A binder for this site on a bacterial ParE-like toxin domain-containing protein had to deal with a mixed surface, made largely of loops, where aromatic rings lay among charged side chains and exposed backbone. The problem was to cover the nonpolar patches while leaving the polar groups with partners. All structures and outcomes described here were computed, and none was tested in the laboratory.

Target sequence: MTSDTTREFRRRLAALSPDVRAYARRAYARWMRDPWHPSLQFKTIHQTLPIYSVRIGLHWRAIGVKRDDMIVWFWIGSHKHYDQKVEQLRRTQ

Starting nanobody: QVQLVESGGGLVQAGGSLRLSCAASGFTSNDYILYWYRQAPGKEREWVAAIMIGFNRTEYADSVKGRFTISRDNAKNTVYLQMNSLKPEDTAVYYCYVRFVDDYWGQGTQVTVSA

In silico complex, binder last:
Amino acid sequence: MTSDTTREFRRRLAALSPDVRAYARRAYARWMRDPWHPSLQFKTIHQTLPIYSVRIGLHWRAIGVKRDDMIVWFWIGSHKHYDQKVEQLRRTQ
Amino acid sequence: QVQLVESGGGLVQAGGSLRLSCAASGFTSNDYILYWYRQAPGKEREWVAAIMIGFNRTEYADSVKGRFTISRDNAKNTVYLQMNSLKPEDTAVYYCYVRFVDDYWGQGTQVTVSA
């Protein structure tokens, strides 16, 4: 799998603790090799738009959009903020 | 509503072939991930094969590589698992599982491979 990141994603990631950044690196390495891995919970989160999420450790999520054959990651945050973000995205369209 | 209906299970002799079908309906996009799992009596459910419809990518468990092939009929929204060179250890209930917004499990189809 291949991917890119937005400036906003990189800004959010940089603001997280070193431990969370390490979780993100491990999840990304796993997703590159085995995006089917159960711990990632990789799936679409929108009924019509190609918006996907992945689990990072126990308490964090990242959200990306499929563009061509790749994912562009645009959001990362805690599980609590993730629920709110998903609801916001589902109201789009 | 999303529905998954497996079919194609049955009894077959070792070395034989079967094709399983998972008819998937009610999906509002092609960005779903479909897995085949199996569970033999007294064992834990194990992953067999998967297809990412949105990325047109497939993957197989080591125990079935070269013998099983997953494919899709776009016109019928049906995913197939072609099982060749079957062995008694392939005996199990086979499940279709879909990850799309929510998770969906089929009811399973029995495959029995006799010696």

Residues were numbered sequentially along each chain, not by an antibody scheme, and belong to the binder unless marked as the target's. Each design was built on and compared with the template, meaning the best design up to that point.

The first design was E59M+V101W. In CDR2, E59 had rested against target W36, while V101 in CDR3 had hydrogen-bonded through its backbone to target K43 and T44 and packed against target I45, H46 and Q47. The pair was expected to hurt badly, and no reliable complex emerged. A bulky indole may have crowded the backbone pairing, although the loss of charge at 59 could also have mattered.

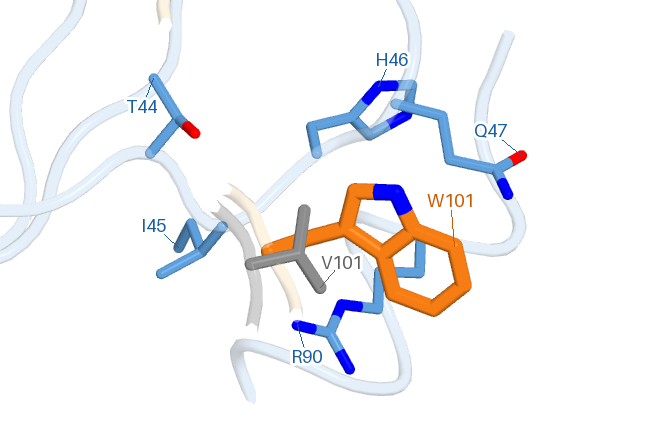
V101W beside target T44, I45, H46, Q47 and R90, with the old side chain gray, the new one orange and target residues blue. Here and below, any dashes link polar atoms that lie close in one sampled model; the text goes by what most predictions agree on, which may be fewer bonds.

D31F+F100Y+V101L altered V101 again, along with F100, which lay against target T44 and Q47. D31 in CDR1 had touched target P50, hydrogen-bonded to target Y52 and formed a salt bridge with target K66. These swaps were expected to hurt greatly. With no dependable pose, the damage could not be traced to any one of them.

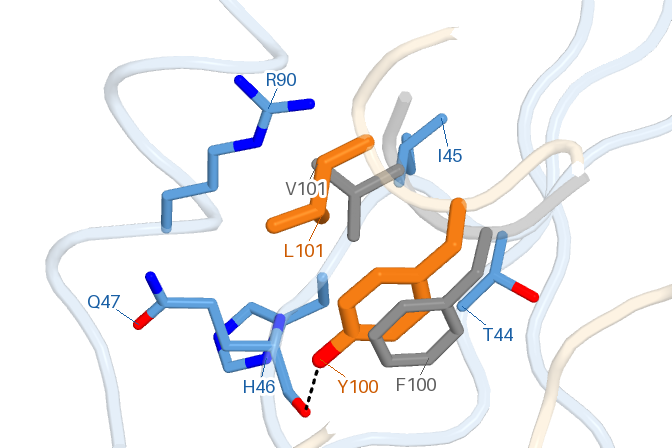
V101L and F100Y near target T44, I45, H46, Q47 and R90.

In D31S+Y35R+D103K, the same aspartate was replaced together with Y35, which packed on target W36, and D103, which grazed target K43. The combination was expected to hurt severely, and its binding mode was uncertain. Removing acids and adding bases plausibly suited a site bearing lysines poorly.

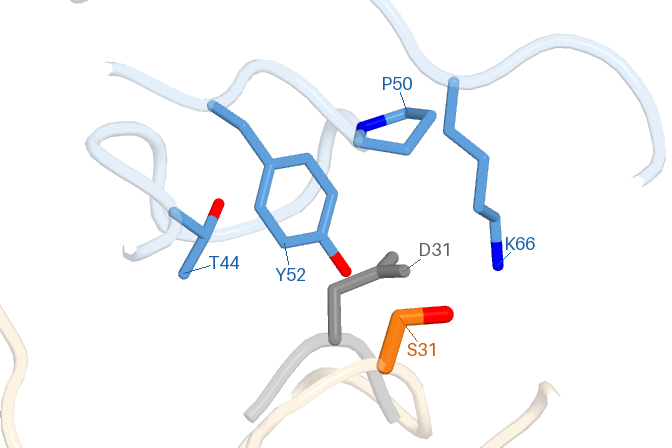
D31S laid onto the template's pose, with target T44, P50, Y52 and K66.

I33R+R57S+T58V changed the residues that lay against target F42 and M1 and lightly brushed target W36, respectively. This design too was expected to hurt heavily, and could not be placed with confidence. Arginine at 33 would have brought a charge to an aromatic patch near target K43, one possible cause.

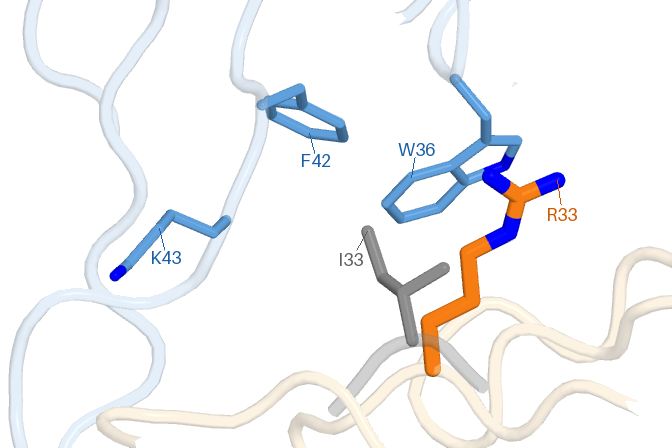
I33R among target W36, F42 and K43.

S29G+D103Q removed a side chain that packed on target T48 and neutralized the acid at the edge of target K43. The swaps were expected to hurt. Neither new residue held a steady contact. Although the D31 backbone gained a hydrogen bond to target T44, T28 lost one to target Q47 and V101 lost its bond to target K43 and its packing on target I45, suggesting a looser grip on that loop.

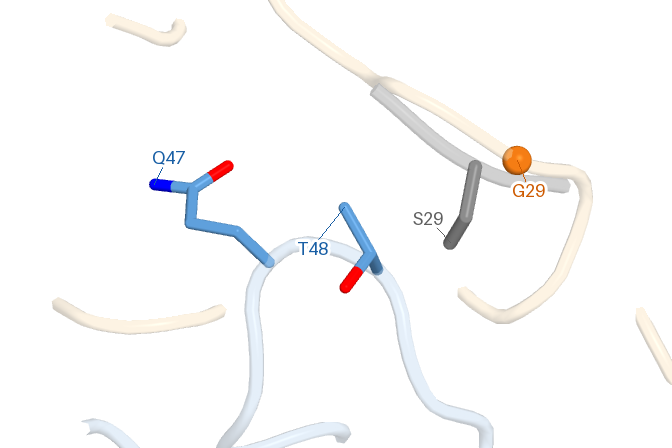
S29G next to target Q47 and T48.

I33L+I51T exchanged the isoleucine on target F42 and another, in CDR2, that scarcely reached target W36. Together they were expected to help, and this design became the template. L33 made only glancing contacts with target W36, F42, K43 and Y52, T51 made no lasting ones, and V101 ceased to pack on target I45. The contacts did not explain the gain.

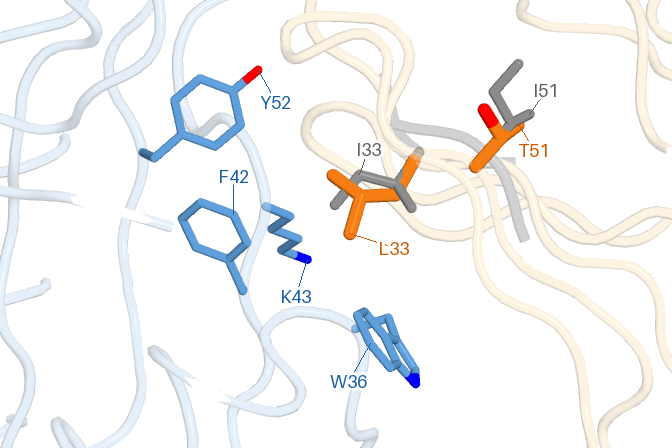
I33L and I51T with target W36, F42, K43 and Y52.

T28D+G54S involved a CDR1 threonine hydrogen-bonded to target Q47 and a CDR2 glycine whose backbone bonded to target K66. The changes were expected to hurt. D28 merely packed on target T48, displacing the contact made by S29, and S54 kept the backbone bond while adding packing on target K66. D31 lost its salt bridge to that lysine, so the loss of polar contacts may have outweighed the new packing.

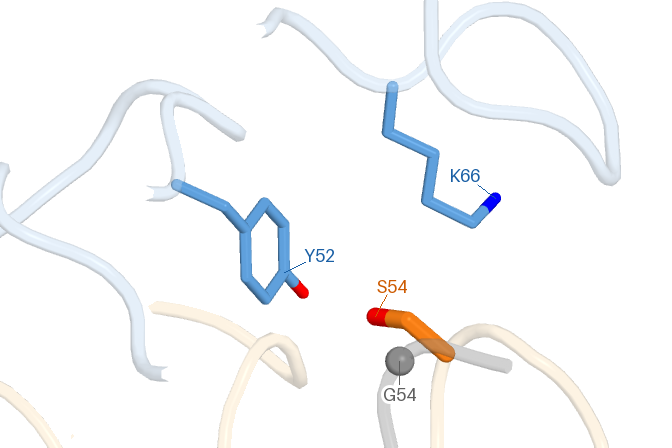
G54S beside target Y52 and K66.

Y35I+F55W+E59I replaced both Y35 and E59 on target W36, the former now also hydrogen-bonded to its backbone. F55 had nestled among target M1, F42, Y52, K66, D69 and I71. The set was expected to hurt sharply and gave no credible pose. Tryptophan may have been too large for that pocket, while the isoleucines offered target W36 no polar side chain.

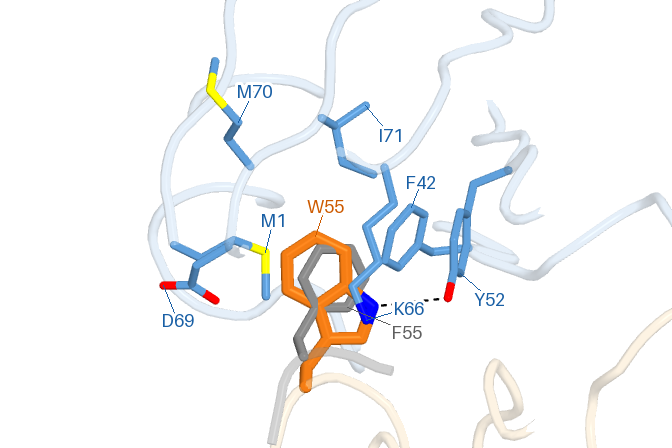
F55W amid target M1, F42, Y52, K66, D69, M70 and I71.

D31R+E59Y+V101T reversed the charge facing target K66, put a ring against target W36 and added a hydroxyl to the residue paired with target K43 and T44. It was expected to hurt a great deal, and the complex was left unresolved. Repulsion between R31 and target K66 was a reasonable suspect, though not an isolated one.

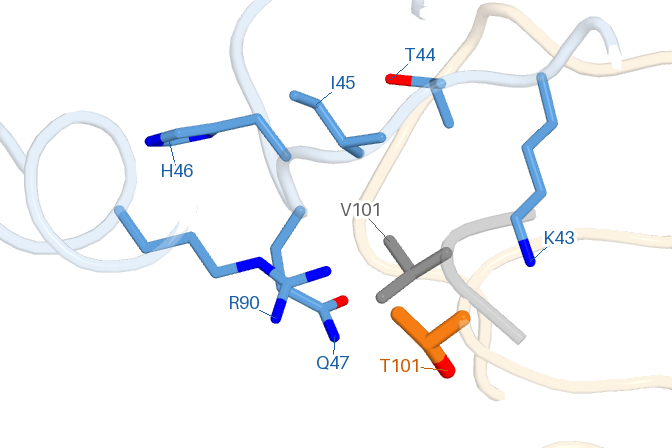
V101T laid onto the template's pose, with target K43, T44, I45, H46, Q47 and R90.

D31N+M52F neutralized the partner of target K66 and enlarged a CDR2 methionine that touched target P35 and F42. The two were expected to hurt considerably. N31 bonded to target T44 and T48 and stayed on target P50, but no longer engaged target Y52 or K66. F52 added contacts with target M1 and W36, yet F55 lost target F42, and the Y35 hydrogen bond and a D103 salt bridge to target K43 disappeared. The rigid ring may have displaced its neighbors.

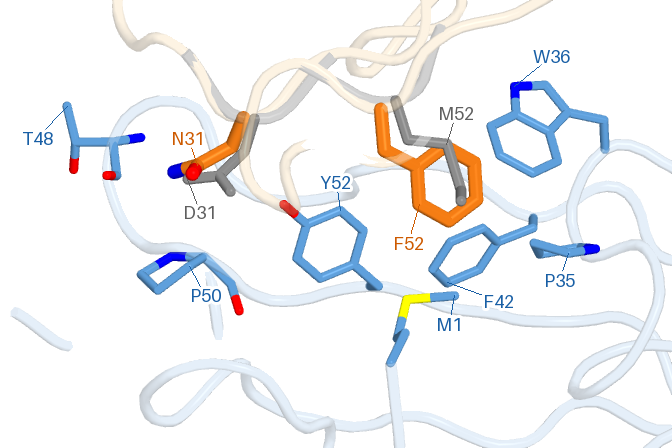
D31N and M52F with target M1, P35, W36, F42, T48, P50 and Y52.

M52Y+F55L enlarged that same methionine and took away the ring that reached from target M1 to I71. Here the swaps were expected to hurt markedly, with no trustworthy pose. Crowding at 52, an underfilled pocket at 55, or both could have been responsible.

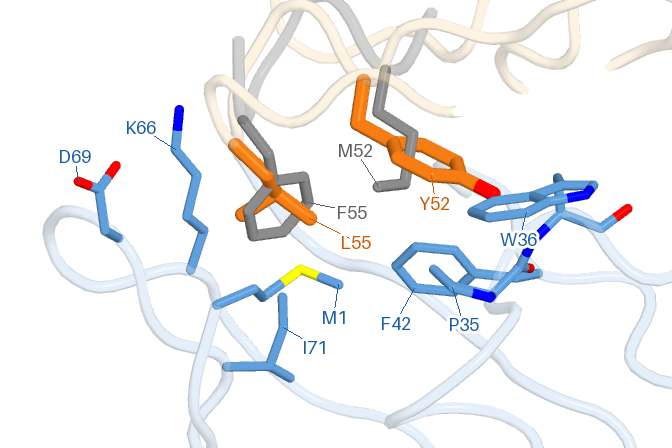
F55L and M52Y near target M1, P35, W36, F42, K66, D69 and I71.

D31Y+E59D+V101I revisited the salt bridge to target K66, the acid on target W36 and the valine alongside target K43 to Q47. The trio was expected to help and was adopted as the template. Y31 packed on target P50 and K66 and bonded through its backbone to target T44, so the salt bridge proved dispensable. The shorter D59 hydrogen-bonded to target W36, and I101 preserved the backbone pairing while regaining target I45. N56 and R57 also gained bonds to target D69 and R33, whereas T28 and Y35 each lost one. A closer fit at several points seemed likely, with no single swap separable.

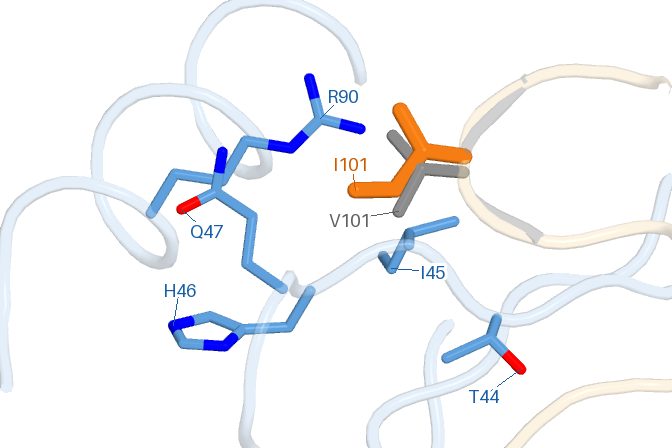
V101I beside target T44, I45, H46, Q47 and R90.

S29L+M52I+N56L changed a serine now just brushing target Q47, the methionine on target M1, W36, F42 and Y52, and the asparagine whose backbone bonded to target D69. It was expected to hurt substantially, and no convincing complex formed in the model. Branching close to the backbone at 52, or a nonpolar group beside target D69, may have fitted poorly.

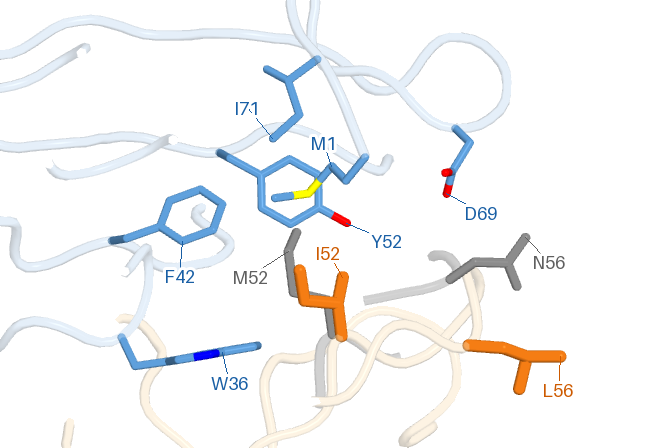
M52I and N56L laid onto the template's pose, with target M1, W36, F42, Y52, D69 and I71.

Y31F+Y35L+D59A stripped the hydroxyl from the ring on target P50 and K66 and shrank two residues on target W36. These edits were expected to hurt. F31 kept the tyrosine's contacts, and L35 and A59 still touched target W36, but the hydrogen bond from 59 and the packing by framework W47 were gone. R57 and R99 shifted toward the tryptophan, apparently without making up for those losses.

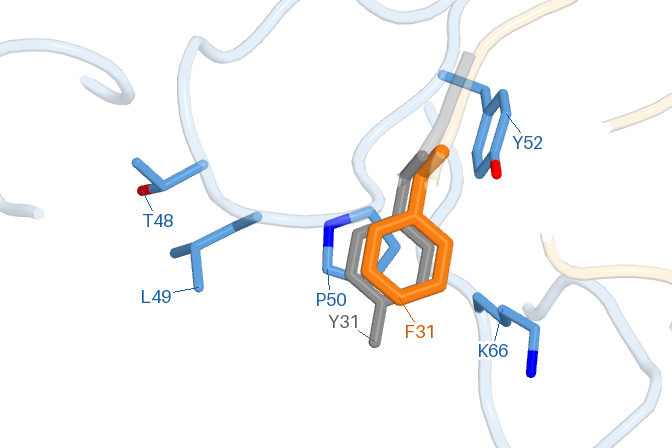
Y31F near target T48, L49, P50, Y52 and K66.

L33F+T51I+I101L altered the leucine on target W36 and F42, the threonine skimming target W36, and the isoleucine paired with target K43 and T44. The design was expected to hurt strongly. F33 traded target W36 for target K43 and Y52, I51 remained peripheral, and W47 and N56 lost their contacts with target W36 and D69. L101 kept its packing but lost the backbone bonds, perhaps because leucine favors an extended backbone less than beta-branched isoleucine does.

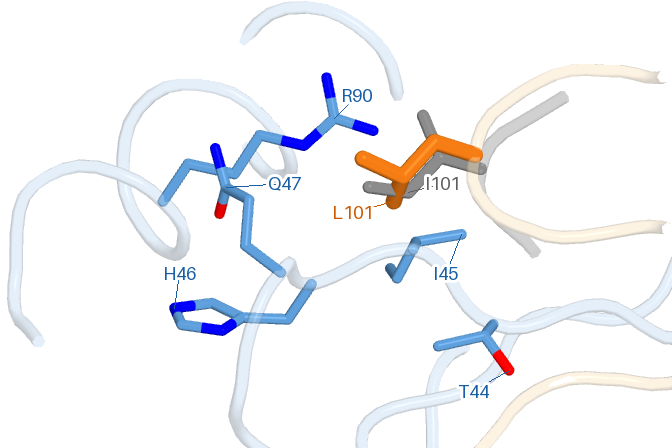
I101L with target T44, I45, H46, Q47 and R90.

S29N+R57V replaced the serine near target Q47 and an arginine that lay on target M1 and P35 and bonded to the backbone of target M32 and R33. The pair was expected to hurt badly. N29 gained bonds to the backbone of target H46 and Q47, but V57 reached only target W36, and G54, N56 and D59 all lost hydrogen bonds. The long arginine had probably helped to anchor CDR2.

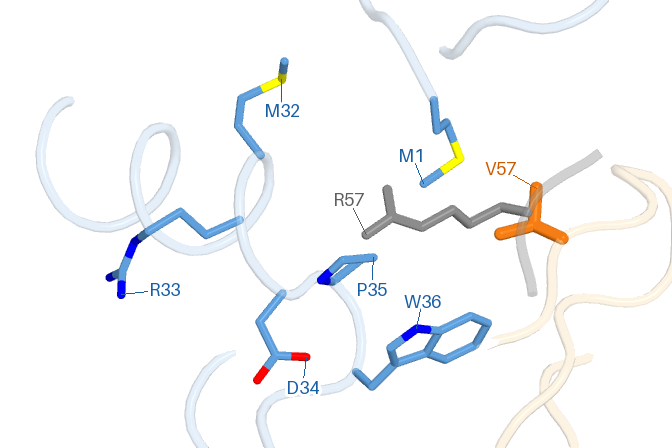
R57V beside target M1, M32, R33, D34, P35 and W36.

Y35M+M52L exchanged the tyrosine on target W36 and the methionine spanning target M1, W36, F42 and Y52. Both together were expected to help, giving a new template. M35 stayed on target W36, L52 kept the same partners apart from target Y52, L33 gained target K43, and R99 left target Q41. The contacts changed little, so a better fit of the aliphatic side chains was only a conjecture.

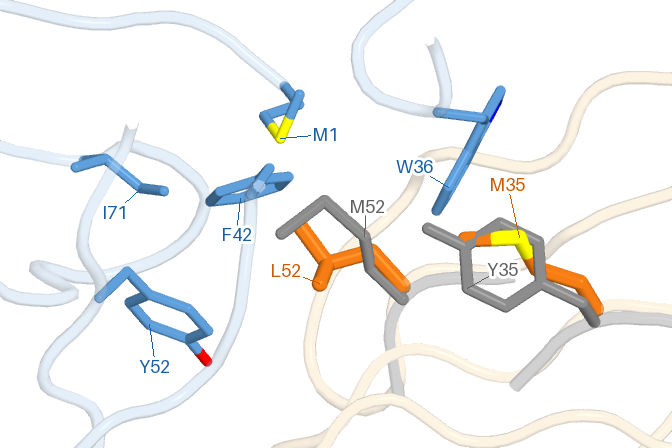
M52L and Y35M with target M1, W36, F42, Y52 and I71.

L52F+F100Y enlarged the leucine on target M1, W36 and F42 and added a hydroxyl to the ring on target T44 and Q47. This was expected to hurt greatly. F52 extended to target Y52 and I71, and both Y100 and S29 bonded to the backbone of target Q47. These added contacts did not account for the decline, although each swap had also appeared in an earlier poor design.

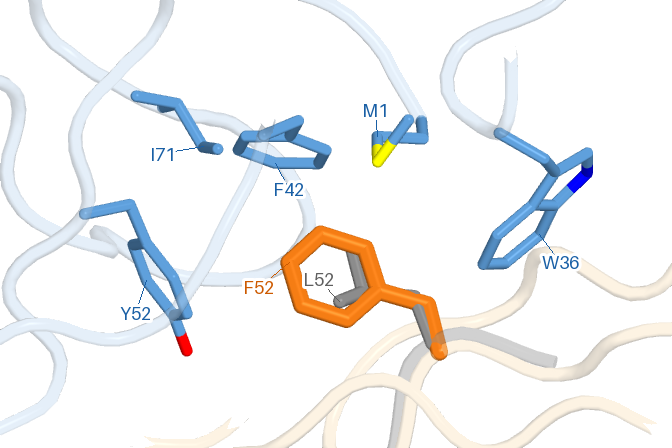
L52F among target M1, W36, F42, Y52 and I71.

The best design overall carried D31Y+I33L+Y35M+I51T+M52L+E59D+V101I. It had a confidently modelled interface, and its swaps were expected to help greatly relative to the start.

Final nanobody: QVQLVESGGGLVQAGGSLRLSCAASGFTSNYYLLMWYRQAPGKEREWVAATLIGFNRTDYADSVKGRFTISRDNAKNTVYLQMNSLKPEDTAVYYCYVRFIDDYWGQGTQVTVSA

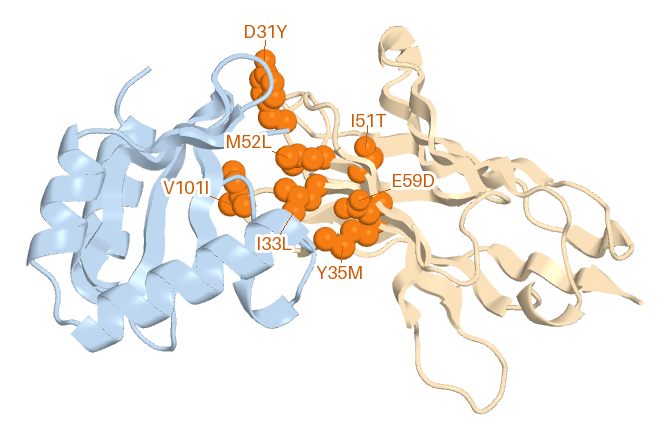
The whole final complex, with the target pale blue, the binder pale orange and side chains that differ from the start as orange spheres.

The predictions favored covering target W36 and F42 with moderately sized aliphatic side chains (L33, M35 and L52), supported by W47 and A50 and by a short acid, D59, hydrogen-bonded to the tryptophan. They favored phenylalanine at 55 in the pocket by target Y52 and I71, backbone bonds from G54 and N56 to target K66 and D69, and arginine at 57 reaching the backbone of target M32 and R33. Along target K43 to Q47, they favored F100 and a nonpolar, beta-branched residue at 101 that maintained the backbone pairing, with Y31 covering target P50 and K66 nearby.

The features to avoid, by the same predictions, were aromatic rings at 33 or 52, tyrosine at 100, leucine, tryptophan or threonine at 101, replacement of F55 or R57, loss of the acid at 59, and added positive charge near the target's lysines. Every swap was tested in company, so these preferences remained inferences from combinations.